Biochemist: Which surface does the binder cover on this PKD domain-containing protein from Bacteria division WOR-3?

The target sequence: MSIRRAWRAGVLVLLGACEMAGPLGGENHRPWSPAVSGPSAALVGERLEFSVVVFDPDGDRVRVFVAWGDGDTSDYGEFVFSGAEVIFEHSYREPGTFSISARCHDLEPKFSDWSRPRAVSVTRP

The starting binder: MSYKKLSEEELEKLLKELEKEIKAFLKKMEEDPDFESDEAYKLLNEYFQKKLEEYDDEIVMAIMKKYAKILREFEEEIKKKKEEEEEEQ

Predicted complex (target, then binder):
Amino acid sequence: MSIRRAWRAGVLVLLGACEMAGPLGGENHRPWSPAVSGPSAALVGERLEFSVVVFDPDGDRVRVFVAWGDGDTSDYGEFVFSGAEVIFEHSYREPGTFSISARCHDLEPKFSDWSRPRAVSVTRP
Amino acid sequence: MSYKKLSEEELEKLLKELEKEIKAFLKKMEEDPDFESDEAYKLLNEYFQKKLEEYDDEIVMAIMKKYAKILREFEEEIKKKKEEEEEEQ
């Protein structure tokens, strides 16, 4: 029983050298939920900066989309590679506690699950 | 949900330990004839997905960046070896 020869060919495909259909179909090929970091407290009108990091197990490029929790959403960012940190800016127009989530997708598209919700408490200055 | 937070020193230790684990696993993939690449990457990804569930977003981001960097470097090393073999022929 020799698995090594198939193993070598599989390694190159799975490490994202090419965006071809592989043996890991379905959910195994979806991008991971992105990670989101940024402020947890803000003032109304303050320009906030959030960082989003992405990862795709197939090595595919993905682009990020943010839901701000106030009814607004971001535009999609550019397609980026795994480990990239993408910056999004937003300001809130009303006080409250808002739940921020992000998701990403590859070119097919295959969508990640939404990120963990991140709370931002916004108060008047 | 309350997730672990780490000091800068603790995070550095975590990232170094994870780097050792990832590199040991990848070396085993190259050297062990019994490792199926599809299954090996699936196991590694599942391990890190579960690992990330323990930490807050700042730590998760750092881990994701480290993991992506190591995998990218490994792929580049494999590409270089393949190209050198083809040039020698």
């Amino acid at each position: 029983m020799s698995i090594r020869r198939a193993w070598r060919a599989g390694v190159l495909v799975l490490l994202g050298a090419c965006e071809m259909a592989g043996p890991l179909g379905g959910e195994n090929h979806r991008p991971w939920s992105p990670a989101v970091s940024g402020p947890s407290a803000a003032l109304v009108g303050e320009r906030l900066e959030f960082s989003v990091v992405v990862f795709d197990p197939d090595g595919d490029r993905v682009r990020v989309f943010v839901a701000w929790g106030d009814g607004d959403t971001s535009d999609y960012g550019e397609f980026v590679f795994s480990g990239a940190e993408v910056i999004f800016e937003h300001s809130y127009r009303e006080p409250g506690t808002f739940s921020i989530s992000a998701r990403c997708h590859d070119l097919e598209p295959k969508f990640s699950d939404w990120s963990r919700p991140r709370a931002v408490s916004v108060t008047r200055p | 949900m309350s997730y672990k937070k780490l000091s800068e020193e603790e995070l550095e230790k975590l990232l170094k330990e994870l780097e050792k684990e990832i590199k040991a696993f990848l070396k085993k993939m190259e050297e062990d004839p019994d490792f199926e690449s599809d299954e090996a990457y699936k196991l590694l990804n599942e391990y890190f997905q579960k690992k990330l569930e323990e930490y807050d977003d700042e730590i998760v981001m750092a881990i994701m960046k480290k993991y992506a960097k190591i995998l990218r470097e490994f792929e580049e090393e494999i590409k270089k070896k393949k190209e050198e073999e083809e040039e020698e022929q």

Structural biologist: It covers strands and loops around the target's Trp32, Val53 and Phe55, reaching Arg116 and the N-terminal region near Trp7. The binder's third helix supplies much of the contact. All structures and binding effects here are computed, not measured. Each step is compared with the baseline, the best design so far.

Biochemist: What is the net effect of M64V+K65E on binding?

Structural biologist: A large predicted loss, with no reliable placement of the binder. In the baseline, Met64 lies against the target's Trp32, Val53, Val54 and Phe55, and Lys65 forms a salt bridge with its Glu85. Valine may lack the reach, and glutamate would face a like charge.

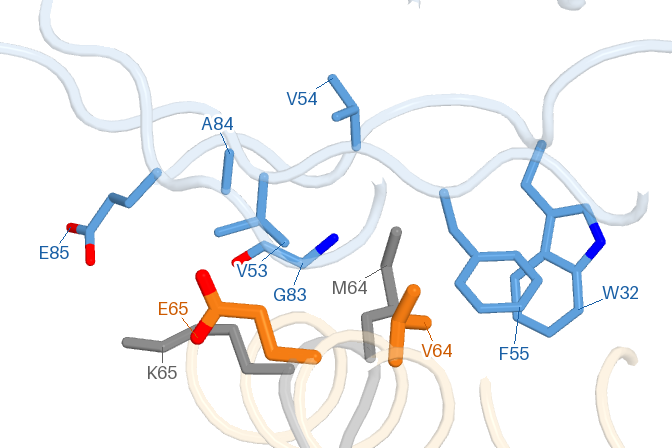
M64V+K65E laid onto the earlier pose near target Trp32, Phe55 and Glu85, with old side chains gray, new ones orange and target residues blue. Dashes in these pictures mark polar contacts in a single prediction; some don't hold up in repeat predictions, and the text doesn't count them.

Biochemist: Evaluate P33E+S37G: better, worse or equivalent?

Structural biologist: About equivalent in the prediction, so the baseline stays. Binder position 33 only grazes the target's Ile3 and Arg4 either way. Gly37 gives up serine's contact with target Gly10 and just brushes Trp7, while binder Met64 leaves Trp32. These loop side chains seem to contribute little.

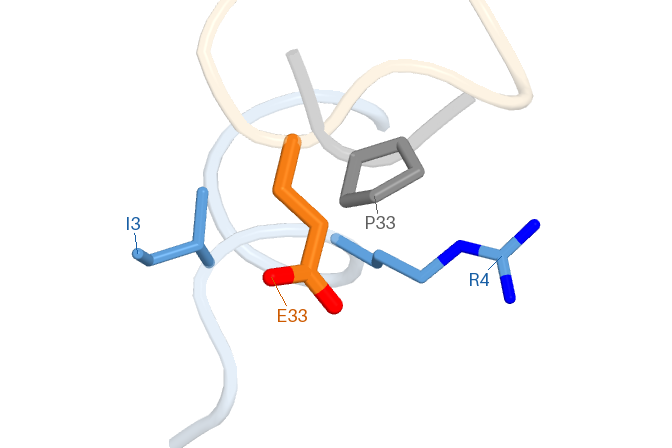
P33E beside the target's Ile3 and Arg4.

Biochemist: Would E36Y+N45W make binding worse or better?

Structural biologist: Much worse, as modelled. Tyr36 finds the target's Pro23, and Trp45 meets its Trp32 as asparagine did. But the binder moves, and its Gln49 and Leu52 come off Trp32. The added bulk may displace neighboring contacts.

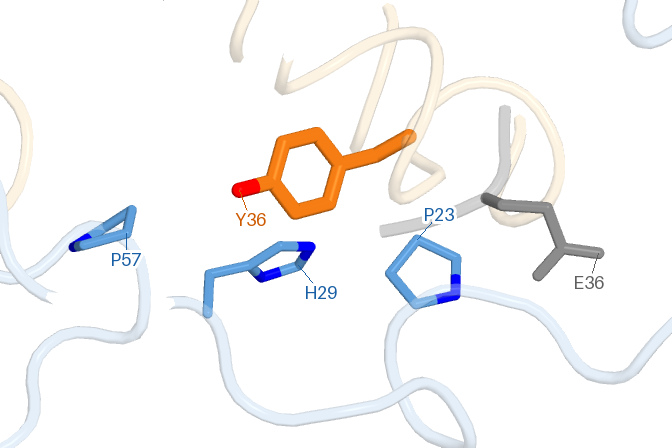
E36Y near target Pro23, His29 and Pro57, with the old binder laid onto the new pose.

Biochemist: Does E31D+L52I+L71A bind more tightly than the baseline?

Structural biologist: No, it is predicted to bind less tightly. Binder position 31 has no lasting contact either way. Ile52 loses leucine's contact with target Trp32 and its backbone hydrogen bond to Arg116, while Ala71 trades target Phe55 for Leu14 and Leu15. The repositioned binder gains contacts elsewhere, apparently too little to offset further losses at Trp32 and Arg118.

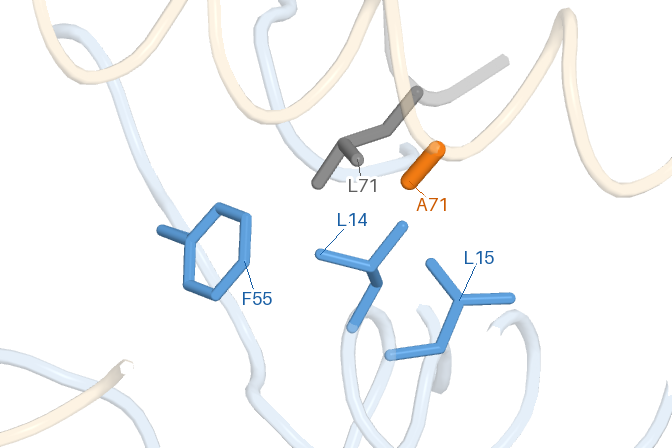
L71A with the target's Leu14, Leu15 and Phe55.

Biochemist: What is the net effect of L71K+F74M+E75D?

Structural biologist: A predicted loss. Lys71 leaves the target's Phe55 and only skims Pro57, Asp75 loses glutamate's contact with target Leu15, and position 74 stays out of contact. The binder shifts, and its Tyr3 gains a hydrogen bond to Arg116. A charged lysine is probably a poor replacement for leucine against an aromatic ring.

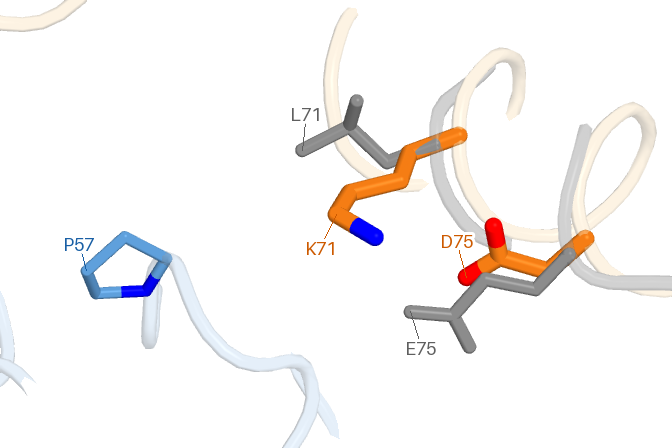
L71K and E75D near target Pro57, with the old binder laid onto the new pose.

Biochemist: How does L52Y+E53D compare?

Structural biologist: It is predicted to be roughly equivalent, and is not kept. Tyr52 leaves target Trp32 for Ser33 and Arg116, keeping its backbone hydrogen bond and adding one to Arg116's backbone. Position 53 remains marginal. As the binder resettles, other packing on Trp32 goes, but its Asn45 hydrogen-bonds to that residue and its Tyr41 reaches target Pro57. The exchanges seem to cancel.

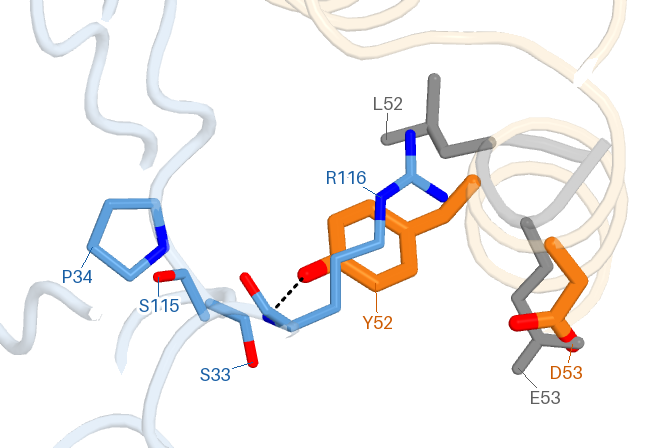
L52Y and E53D near target Ser33 and Arg116, with the old binder laid onto the new pose.

Biochemist: Would D38R+L71F weaken or strengthen binding?

Structural biologist: Weaken it greatly, by the prediction. The binder moves, Arg38 meets target Gly26 where aspartate met Leu24, and Phe71 holds no stable contact where leucine touched Phe55. Being hydrophobic may not suffice at 71, though the charge reversal could also be responsible.

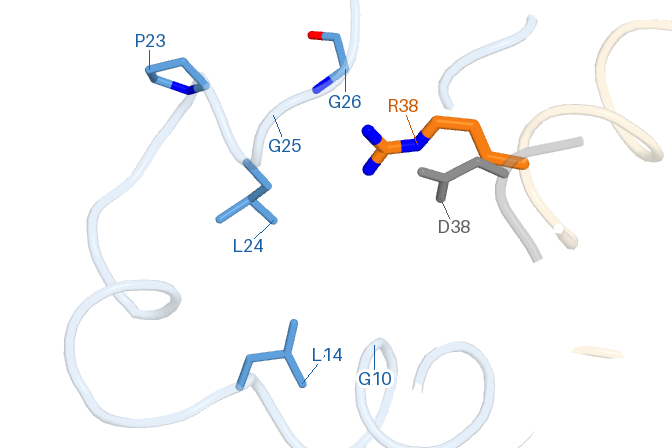
D38R near the target's Leu24, Gly25 and Gly26.

Biochemist: Does M29R+Y55W bind more tightly?

Structural biologist: No, less tightly in the model, and in a different orientation. Arg29 loses methionine's contact with target Trp7. The binder's Trp55 keeps the backbone hydrogen bond to Arg116 and touches target Ile3. Losing a nonpolar partner for Trp7 may contribute.

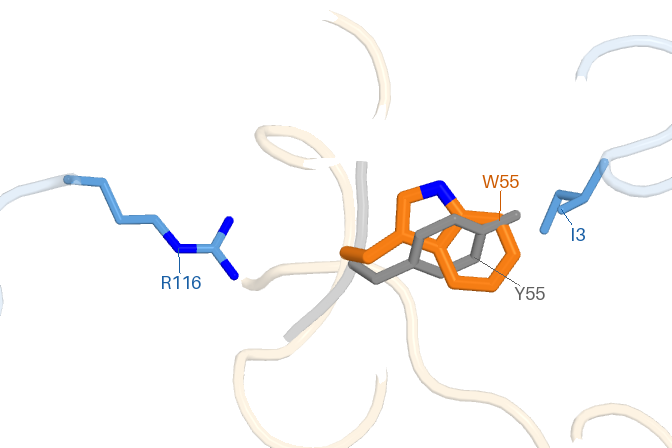
Y55W with target Ile3 and Arg116, the old binder laid onto the new pose.

Biochemist: What net effect does E36Q+D38S+F48D have?

Structural biologist: A large computed loss. Binder positions 36 and 38 let go of target Ile3 and Leu24, and Met64 slides from target Val54 to Ala35. Position 48 only grazes Trp32 either way, so the contacts hardly explain the size. Aspartate there might disrupt the binder's own hydrophobic packing.

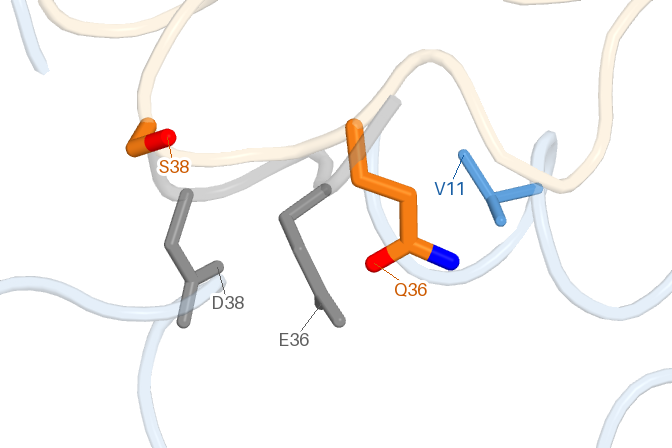
D38S and E36Q near target Val11, with the old binder laid onto the new pose.

Biochemist: Evaluate M29V+Y67H against the baseline.

Structural biologist: A worse binder, as predicted. Val29 still touches target Trp7. Tyr67 spans the target's Trp32 and Phe55, whereas histidine keeps only Phe55, and binder Asn45, Gln49 and Met64 also leave Trp32 as the binder moves. The larger ring may help hold that cluster together.

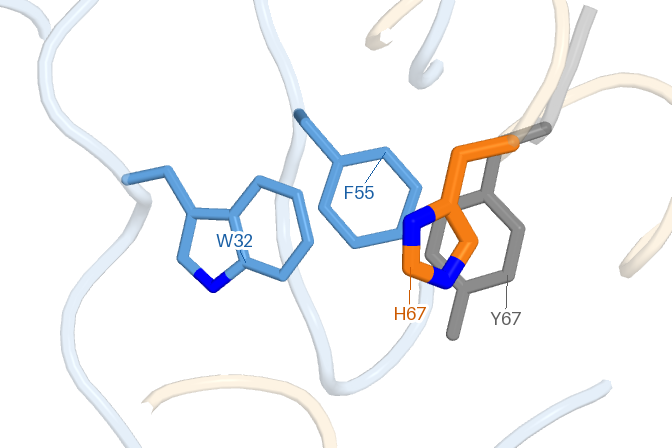
Y67H with the target's Trp32 and Phe55.

Biochemist: Would E30V+P33V+A68H make it worse or better?

Structural biologist: Far worse in the prediction, which finds no trustworthy binding arrangement. In the baseline, Glu30 touches target Trp7, Pro33 is peripheral, and Ala68 sits against target Phe55 and Ser82. Histidine may not fit where a methyl group does.

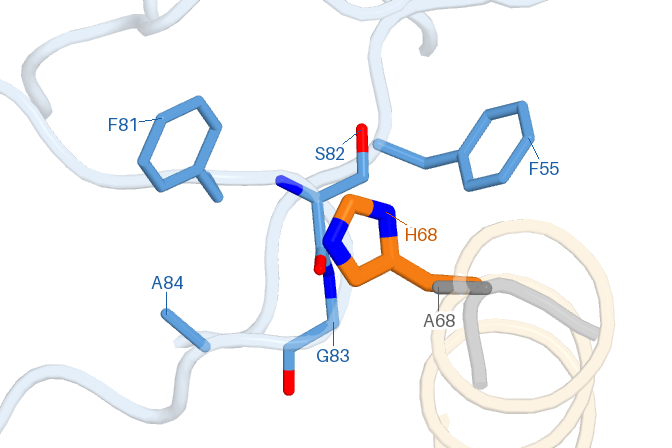
A68H laid onto the earlier pose near target Phe55, Ser82 and Gly83.

Biochemist: Does D32E+A68L bind more tightly?

Structural biologist: No, far less tightly by the computation, again without a dependable placement. Binder Asp32 only skims target Arg4, and glutamate is a conservative replacement. Suspicion falls on Leu68: both larger residues tried there accompany the same result, suggesting little room beside target Phe55 and Ser82.

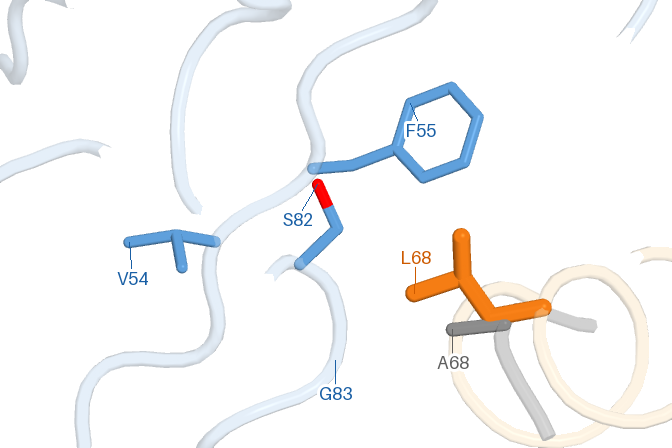
A68L among the target's Val54, Phe55, Ser82 and Gly83.

Biochemist: What is the net effect of K42D+M61A+I78V?

Structural biologist: A predicted gain, and this becomes the baseline. Asp42 lightly touches target Leu24 through Gly26 and His29, where lysine grazed Asn28. Ala61 keeps only Val53 from methionine's broad strand contact, and position 78 makes no lasting contact. The binder resettles, bringing its Phe25 onto target Val11 and Leu15 and its Tyr47 onto Leu15, while losing polar links to the target's Arg118 and Ser37. Less bulk at 61 may permit this, but no substitution is isolated.

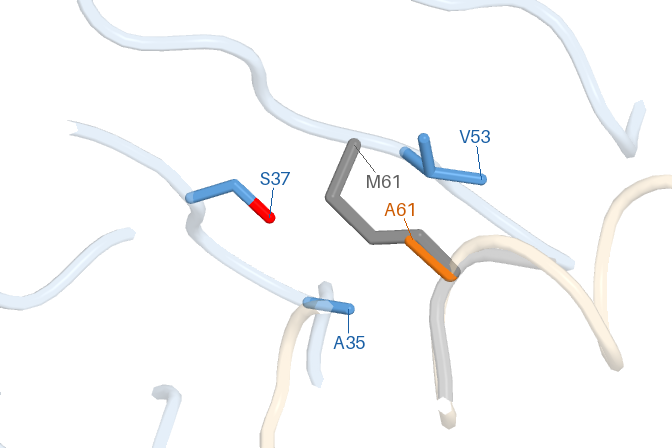
M61A near target Ala35, Ser37 and Val53, with the old binder laid onto the new pose.

Biochemist: Is F48L+E75I better, worse or equivalent?

Structural biologist: Better in the model, and both substitutions carry forward. Glu75 has no stable partner in the baseline, whereas isoleucine nestles against target Trp7 and Val11, a plausible hydrophobic match. Leu48, like phenylalanine, only brushes Trp32. With another shift, binder Tyr41 hydrogen-bonds to target Pro57's backbone and binder Asp57 meets Ala35, while the recent Phe25 and Tyr47 contacts go. Either substitution could contribute.

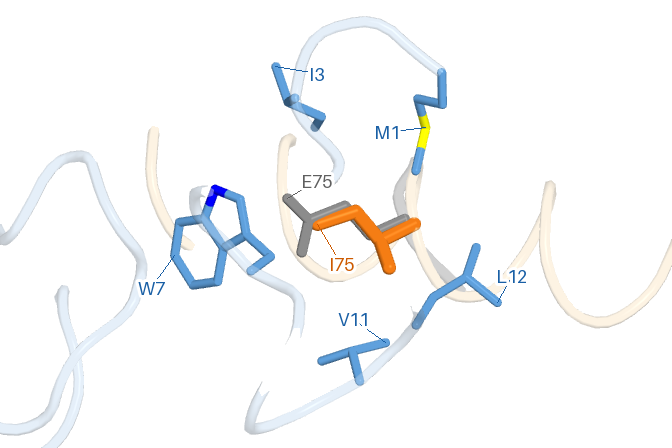
E75I near target Trp7 and Val11, with the old binder laid onto the new pose.

Biochemist: Would D38E+Q49K make binding worse or better?

Structural biologist: Neither, as predicted, so the baseline stands. Asp38 only skims target Glu19; glutamate reaches Leu14 but approaches the like charge of Glu27. Lys49 preserves the Trp32 contact. A shift brings binder Glu30 and Ser37 to target Trp7, with Glu30 also pairing with Arg8. Repulsion may offset these gains.

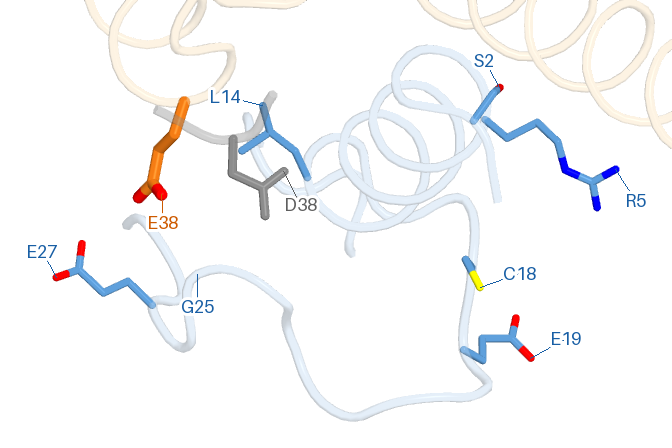
D38E near the target's Leu14, Glu19 and Glu27.

Biochemist: Does Y55M+L71E+V78I bind more tightly?

Structural biologist: No, it is expected to bind far less tightly, and it docks differently. Met55 retains the backbone hydrogen bond to Arg116. Glu71 keeps target Phe55 and hydrogen-bonds to Ser82, but loses Trp7, which leucine touches in this baseline. Ile78 gives up valine's contact with target Leu14 and just grazes Leu15. Placing a charge against an aromatic surface is probably costly.

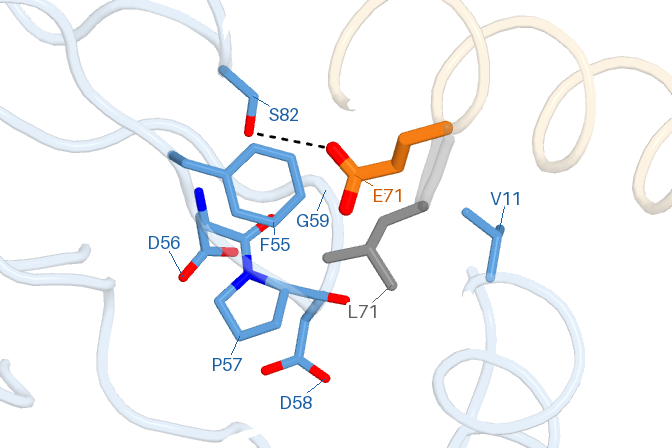
L71E near target Phe55 and Ser82, with the old binder laid onto the new pose.

Biochemist: What is the net effect of N45L+K65Y?

Structural biologist: A large predicted loss. Leu45 leaves target Trp32 for His29 and Pro57. Tyr65 loses lysine's Val53 contact and Glu85 salt bridge, merely skimming Gly83. The displaced binder's Asp57 also releases target Ala35 and Val36. Both replacements tried at 65 remove the positive charge, which may be what matters.

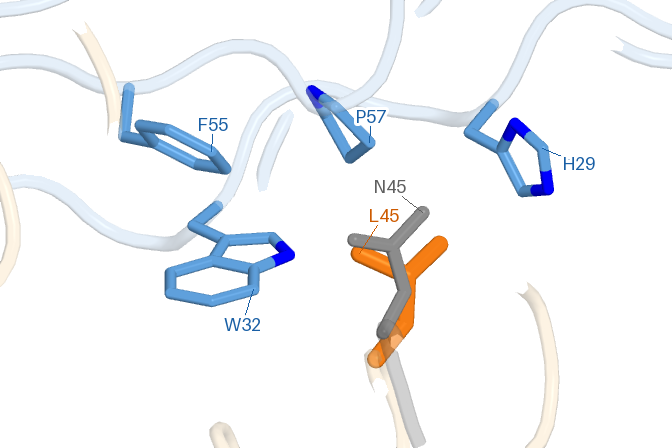
N45L with the target's His29, Trp32, Phe55 and Pro57.

Biochemist: Which design comes out best overall?

Structural biologist: The one carrying K42D+F48L+M61A+E75I+I78V. It is predicted to bind better than the start, with a confidently modelled interface.

Its sequence: MSYKKLSEEELEKLLKELEKEIKAFLKKMEEDPDFESDEAYDLLNEYLQKKLEEYDDEIVAAIMKKYAKILREFIEEVKKKKEEEEEEQ

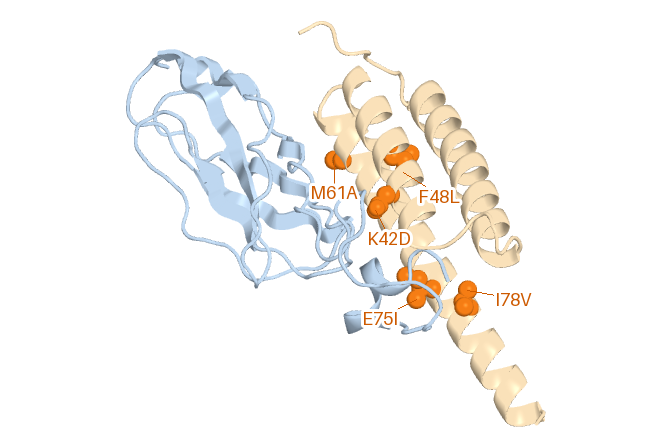
The final complex, target pale blue and binder pale orange, with side chains that differ from the start as orange spheres.

Biochemist: What does this target want from a binder?

Structural biologist: The predictions favor a nonpolar center over the target's Trp32, Val53 and Phe55: flexible Met64, aromatic Tyr67, small alanines at 61 and 68, and Leu71. Binder Asn45, Gln49 and Leu52 flank Trp32, though Lys49 and Tyr52 appear tolerated. Aliphatic Ile75 and Val78 extend the contact to target Trp7, Val11 and Leu14.

Around that center they favor complementary charges: binder Lys65 with target Glu85, Asp57 with Arg116, and Glu58 with Arg118. Hydrogen bonds link binder Asp42 to target His29, Tyr41 to Pro57's backbone, Arg72 to Ser82's backbone, and the binder's backbone at 52 and 55 to Arg116.

They disfavor enlarging binder position 68, losing the positive charge at 65, bulky hydrophobic residues at 45, aspartate at 48, and replacing Leu71, whether with a charged, smaller or aromatic residue. Every step combines substitutions, so each of these preferences remains an inference.